Side-chain substitutions in a minibinder designed against a probable inosine/xanthosine triphosphatase

The target was a probable inosine/xanthosine triphosphatase, modelled with this sequence: MGAYETIIVASKNPVKLAAVREGFEKMFPAELFEVEGVSVPSGVSDQPLSDEETRRGAASRAAGAAGAAPAGDFHVGIEGGVEDISENMEEAPSGMEMEAFAWVVVRAADGRIGKARSASFFLPPRVVALINEGKELGEADDIVFGRVNSKQENGAVGLLTDNAIDRKSYYREAVIMALIPFKNKQLYFGVQS

The starting design was a 63-residue minibinder with an N-terminal loop and two helices: SDYEFEDTIDPDAENDDKFEDLLVQLIQLLRDLEEAKANGKSTKKIKMYIKQLVSALKALFKN

Computed backbone of the complex, before any changes:
């Protein structure tokens, strides 16, 4: 029987599945992996607005994947988030500062956990200003997705870097960082079991 | 053909995927707006889409 490990990702987004597969393969090139996506709730607000909430969302997704597919060898949650750090603008060096980032949580079947945050980048100040100043409200408009033919597979990071880093590679690096304890089990988990 | 333009958003799409989609669209529209201004083209439709995307982004922040 071919020996492979099953990785359950708490997302059906192909970009996240590919990032997880590539990250695992990079860290464990001698092992075989099957990657499967499942849809689970994040357990946090629709758009996390802080680093801690984003991390909790990633952890909740990993736990949800474990509940949905308990036979998996690893359960992975990825949650994107932002944080507006301009709230202290009287004391802050500048206003209109909102970071974007993602958290990755990898949960092994035995309960061991690795986690990491992606690199962050600041959103364009014009975007932040529009979000903060939008007085024209009216939600309930039906023309939200797909209007400009902007596939999310490259993400804002891909668009803003002209694909020097795309969404997949952005997540993949965070997956690799989250796997550090599993590549260094004695240092992180000890030698006894 | 436009690559897989048949944009079928999974109704269960994760909110950070929705945010990424809206954010990419908004950034592209802001670039399109500046290009339209530079070339003397109409900006009316672009501004309308910007307003709609901002409204949708704000709705995500409320939840």
């Amino acid at each position: 029987m071919g020996a492979y490990e099953t990785i359950i990702v708490a997302s059906k987004n192909p970009v996240k599945l590919a990032a997880v597969r590539e990250g695992f393969e990079k860290m464990f090139p001698a092992e075989l992996f099957e990657v499967e996506g499942v849809s689970v709730p994040s357990g946090v607000s629709d758009q996390p607005l802080s680093d801690e909430e984003t991390r909790r969302g990633a952890a909740s997704r990993a736990a949800g994947a474990a509940g949905a597919a308990p036979a998996g060898d690893f359960h992975v949650g990825i949650e994107g988030g932002v944080e507006d750090i301009s709230e202290n603008m009287e004391e802050a060096p500048s206003g209109m500062e909102m970071e974007a980032f993602a958290w990755v949580v990898v949960r092994a079947a035995d309960g061991r956990i690795g986690k990491a945050r992606s690199a962050s980048f600041f959103l364009p100040p014009r975007v932040v200003a529009l979000i903060n100043e939008g007085k024209e409200l009216g939600e309930a408009d039906d023309i939200v997705f797909g209007r400009v033919n902007s596939k999310q597979e490259n993400g804002a990071v891909g668009l803003l870097t002209d694909n020097a880093i795309d969404r997949k590679s952005y997540y993949r690096e965070a997956v690799i960082m989250a796997l550090i304890p599993f590549k260094n089990k004695q240092l992180y988990f000890g030698v006894q079991s | 053909s436009d690559y897989e333009f048949e944009d079928t958003i999974d109704p269960d799409a994760e909110n950070d995927d929705k945010f990424e989609d809206l954010l990419v669209q908004l950034i592209q529209l802001l670039r399109d707006l500046e290009e339209a201004k530079a070339n003397g083209k109409s900006t009316k439709k672009i501004k309308m889409y910007i307003k709609q995307l901002v409204s949708a982004l704000k709705a995500l922040f409320k939840n």

The site on the target included a hydrophobic surface formed by Val127, Leu130, Ile131, Ala156, Leu159 and Leu160, bordered by Arg126. It also took in the basic residues Lys16, Arg61 and Arg167, a patch around Gln47 and Val82, and a loop spanning Ile143 to Val148. All structures and binding outcomes described here came from computation, not from experiment. Each variant was made from the best design up to that point, termed the parent, and compared with it.

The substitution I9V shortened a binder loop residue that lay against target Phe145. Predicted binding was unchanged. Valine kept no stable contact with the target, suggesting that the isoleucine contact had been dispensable.

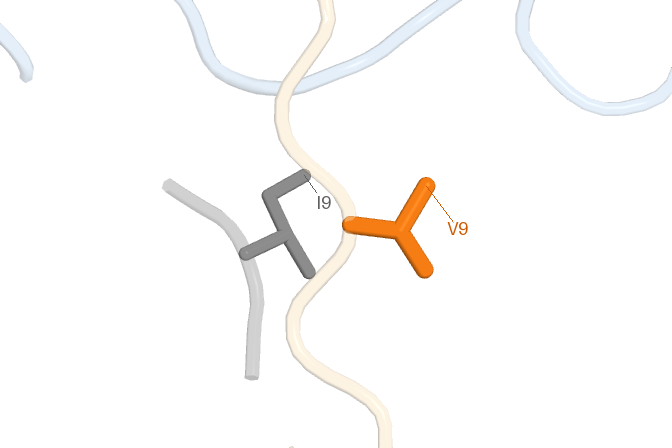
I9V, with the old binder overlaid on the new pose, the old side chain gray and the new one orange; target residues, blue in close-ups, are too distant to appear. These views use one predicted model apiece and draw its polar contacts as dashes; the text follows the consensus of the predictions, so the two can differ.

K18E and F19E were made together in the first helix, where Lys18 grazed target Gln152 and Phe19 rested on target Gln47 and Val82. The variant was a poorer predicted binder and was discarded. It could not be placed reliably on the target. Losing aromatic packing or adding charge to an already acidic stretch may have been responsible, but the substitutions were not tested separately.

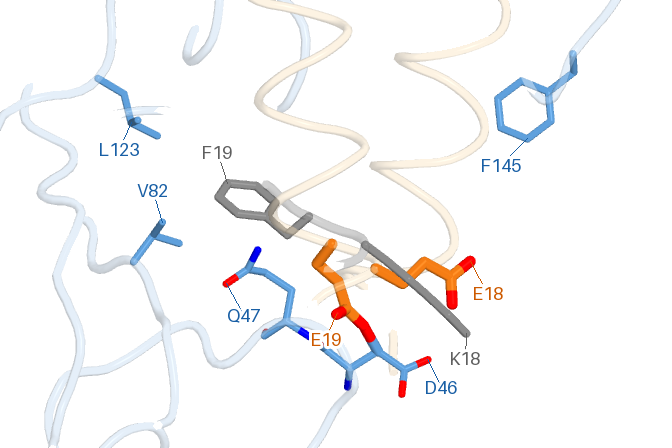
F19E and K18E, with target Asp46, Gln47, Val82, Leu123 and Phe145.

F5S removed from the binder loop an aromatic ring that only brushed target Gly146. Predicted binding stayed about the same. Serine made no persistent contact, and the ring had probably contributed little.

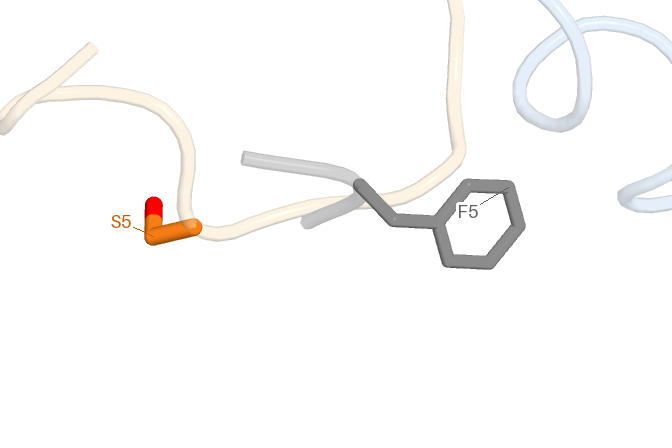
F5S, with the old binder overlaid on the new pose and no target residue near enough to draw.

D17G was combined with F61W. Binder Asp17 formed salt bridges with target Lys16 and Arg167 and a hydrogen bond to Asn13, while binder Phe61 sat among target Gln47, Leu49, Val82, Met98 and Ile131. The pair was predicted to destabilize the complex and was not kept. No reliable pose emerged. Glycine removes the carboxylate and tends to weaken helices, and tryptophan may have been too bulky, so either could account for the loss.

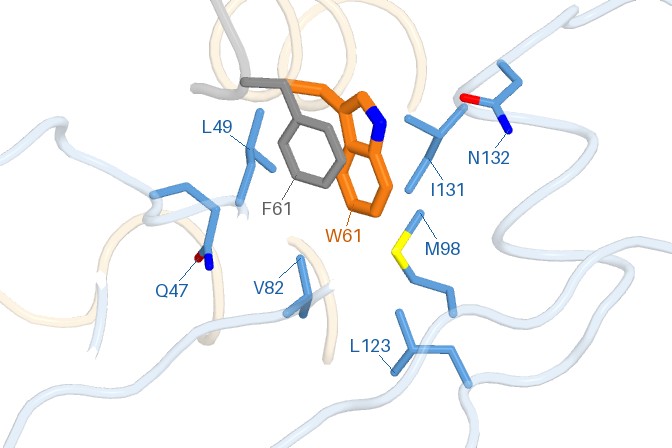
F61W, with target residues including Gln47, Leu49, Val82, Met98 and Ile131.

D7E lengthened an acidic binder residue in marginal contact with target Phe145 and Gly146. Predicted binding was unchanged, leaving the starting design as the parent. The pose shifted, but glutamate found no steady partner, perhaps because this stretch of the target offered little to a carboxylate.

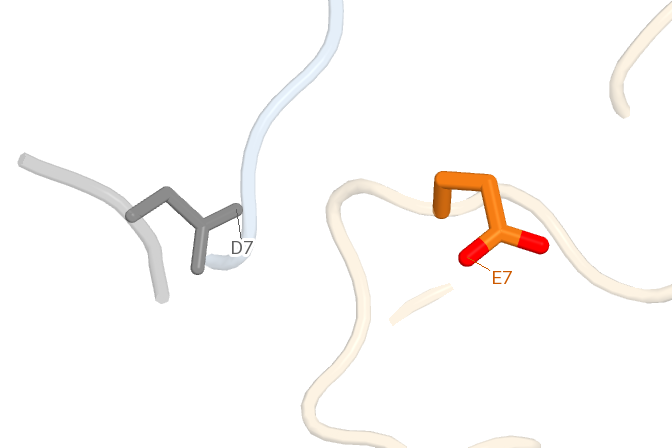
D7E, with the old binder overlaid on the new pose and no target residue within drawing range.

E34D shortened the binder side chain that formed a salt bridge with target Arg126. It was predicted to stabilize the complex, and the variant became the parent. Aspartate kept the bridge, while binder Gln28 and Leu29 lost contact with target Val148. The shorter side chain may be less costly to immobilize, but the contacts did not explain the gain.

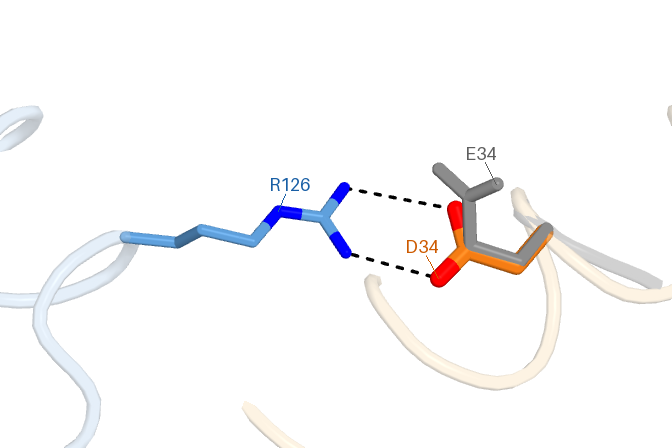
E34D, with target Arg126.

D7M replaced the loop aspartate, which had no stable target contact in this parent. Predicted binding was improved, and the substitution was carried forward. Methionine lay against target Ile143, and among other rearrangements binder Ile50 met target Leu130. Since glutamate had made no difference here, hydrophobic character probably mattered more than length.

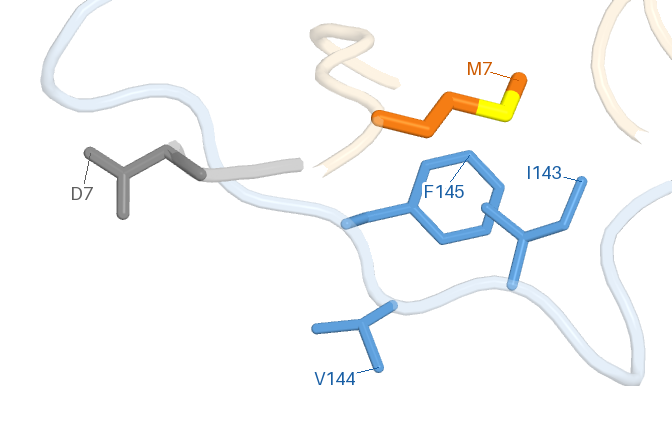
D7M, with the old binder overlaid on the new pose beside target Ile143, Val144 and Phe145.

E20D altered a first-helix residue that touched target Gly155 and Arg167 and hydrogen-bonded to the backbone of Ala156. The variant was an equivalent predicted binder and was not adopted. Aspartate preserved these interactions and added a salt bridge to target Arg167, a gain possibly offset by binder Ile50 leaving target Leu130.

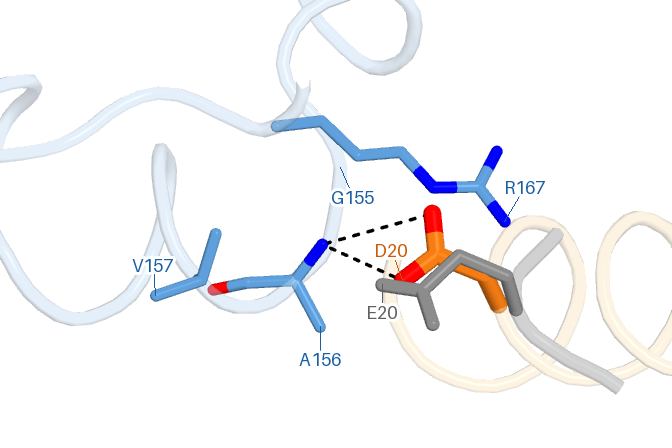
E20D, with target Gly155, Ala156, Val157 and Arg167.

Q25L was paired with L60S. Binder Gln25 had no steady partner in this parent, and binder Leu60 shared a backbone hydrogen bond with target Gln47. Predicted binding was unchanged, and the parent was retained. The new leucine reached target Val148 and Ser150 without evident net benefit. Serine kept the hydrogen bond, as expected of an interaction that needs no side chain.

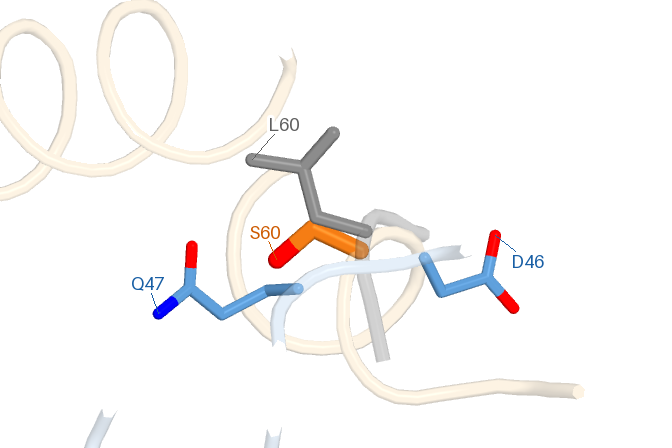
L60S, with target Asp46 and Gln47.

Q28F and A59N enlarged binder residues that lightly touched target Leu159 and Asp46, respectively. Predicted binding was reduced, and both were dropped. Phenylalanine settled on target Leu159 and asparagine grazed target Ala140, but salt bridges from binder Asp16 to target Arg61 and from binder Asp17 to target Lys16 disappeared. Those losses may have outweighed the new packing, although neither substitution could be singled out.

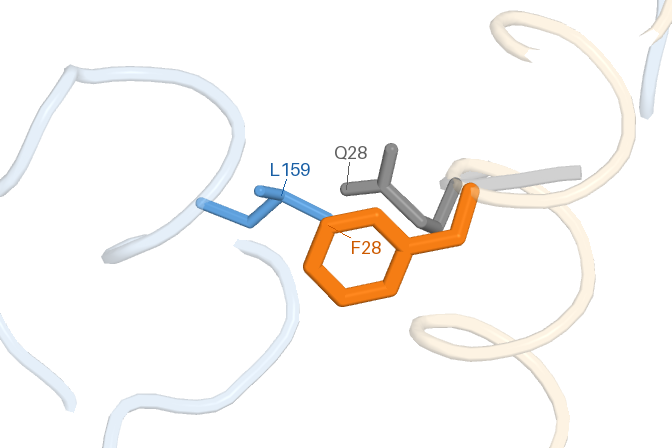
Q28F, with target Leu159.

L33E placed an acid at a binder position where leucine had only skimmed target Arg126. This variant was a better predicted binder and became the parent. Glutamate formed a salt bridge with that arginine, next to binder Asp34, suggesting that this edge of the site suited complementary charge better than a loosely placed hydrocarbon.

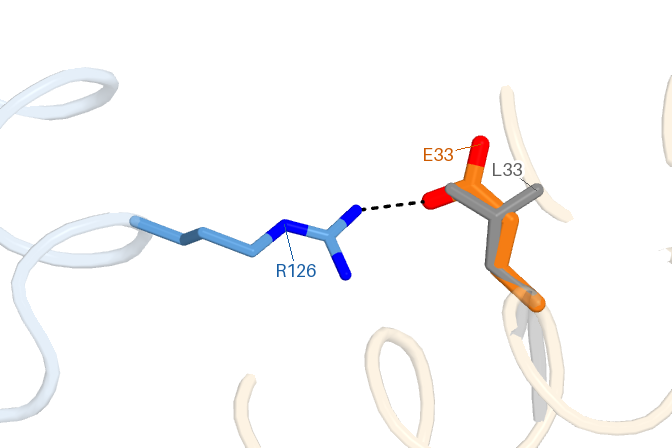
L33E, with target Arg126.

Q25A and L57I changed one residue in each helix. In this parent Gln25 lay against target Lys151, whereas Leu57 had no persistent contact. The pair was predicted to stabilize the complex, and both were carried forward. Alanine made no steady target contact, isoleucine met target Ile131, and binder Lys58 gained a hydrogen bond to the Ile131 backbone. Closer hydrophobic packing and the helix preference of alanine were both plausible causes, and they could not be separated.

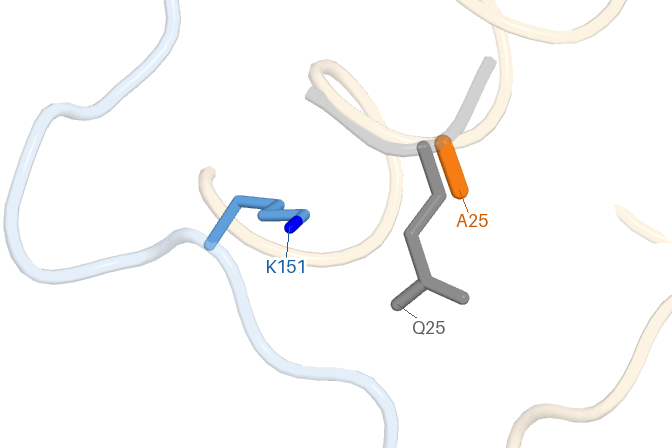
Q25A, with target Lys151.

D16Q neutralized a binder residue that bridged to target Lys16 and Arg61 and hydrogen-bonded to the Gly80 backbone, but also lay near the like charge of target Glu79. Predicted binding was about the same, so aspartate stayed. Glutamine gave up the salt bridges, kept the backbone interaction and hydrogen-bonded to target Glu79. Relief of repulsion may have balanced the lost attraction.

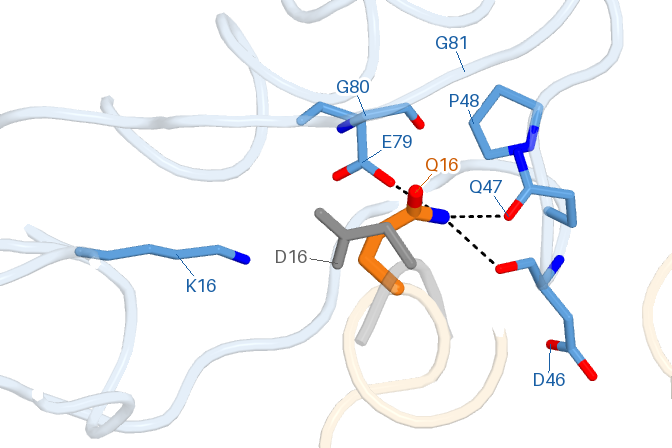
D16Q, with target residues including Lys16, Glu79 and Gly80.

E20D was then combined with A59V. Binder Glu20 still engaged target Arg167 and the Ala156 backbone, and binder Ala59 just reached target Glu136. Predicted binding was improved, and the variant became the parent. Aspartate again formed a salt bridge with target Arg167 and touched Gly155, while valine had no stable contact. Nearby, binder Lys58 and Phe61 gained packing against target Glu136 and Val82, respectively. Because E20D alone had been neutral in an earlier parent, the gain could reflect valine, the altered background or the combination.

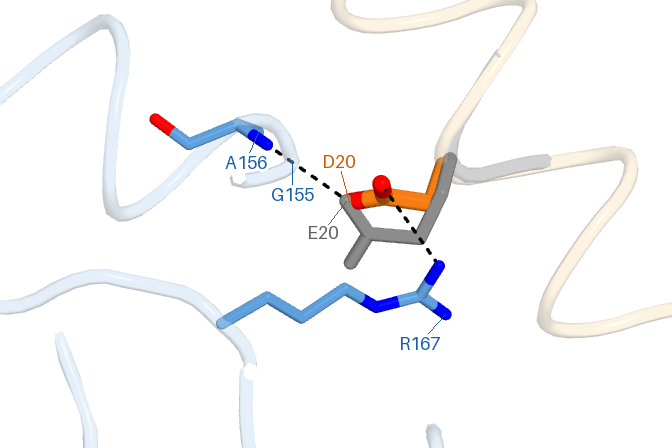
E20D, with target Gly155, Ala156 and Arg167.

K58M removed the charge from a binder residue that hydrogen-bonded to the backbone of target Ile131 and lay along Gly134 and Glu136. Predicted binding was unchanged, and lysine was retained. Methionine rested against target Ile131 and Gly134, apparently exchanging a polar interaction for packing of similar value.

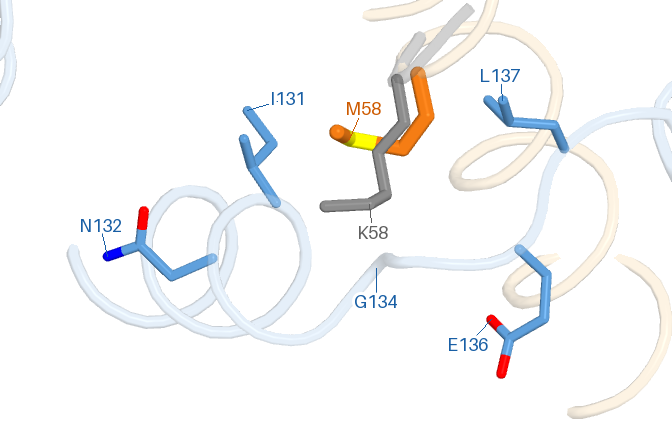
K58M, with target Ile131, Asn132, Gly134, Glu136 and Leu137.

The best design overall carried D7M, E20D, Q25A, L33E, E34D, L57I and A59V. It was a far better predicted binder than the starting design, with a confidently modelled interface. Its sequence was: SDYEFEMTIDPDAENDDKFDDLLVALIQLLRDEDEAKANGKSTKKIKMYIKQLVSAIKVLFKN

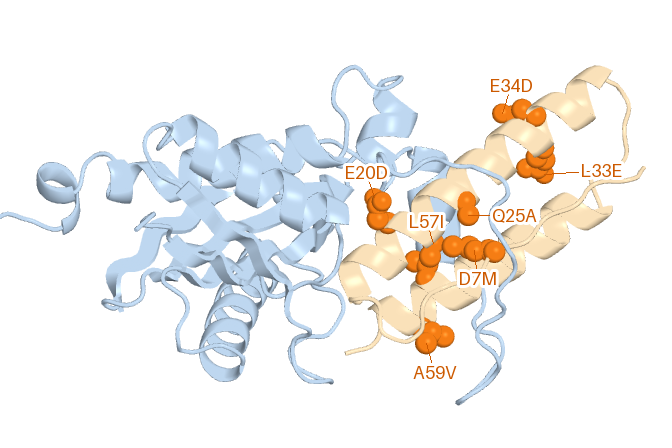
The final complex, with the target pale blue, the binder pale orange and side chains that differ from the start as orange spheres.

Taken together, the predictions favored a hydrophobic helical face flanked by acids. Binder Leu23, Val24, Leu26, Ile27, Leu30, Ile50, Val54 and Ile57 covered the nonpolar surface around target Val127, Leu130, Ile131, Ala156 and Leu159, while binder Phe19 and Phe61 supplied aromatic packing near target Gln47 and Val82. At one end, binder Glu14, Asp16, Asp17 and Asp20 complemented target Lys16, Arg61 and Arg167, although position 16 also accepted glutamine. At the other, binder Glu33 and Asp34 paired with target Arg126. Many of these roles rested on modelled contacts rather than individual substitutions.

Elsewhere in the binder, the predictions favored methionine over an acid at position 7 and tolerated the changes tried at positions 5, 9, 58 and 60. On the evidence of paired substitutions only, they disfavored acids at positions 18 and 19, glycine at 17 with tryptophan at 61, and phenylalanine at 28 with asparagine at 59.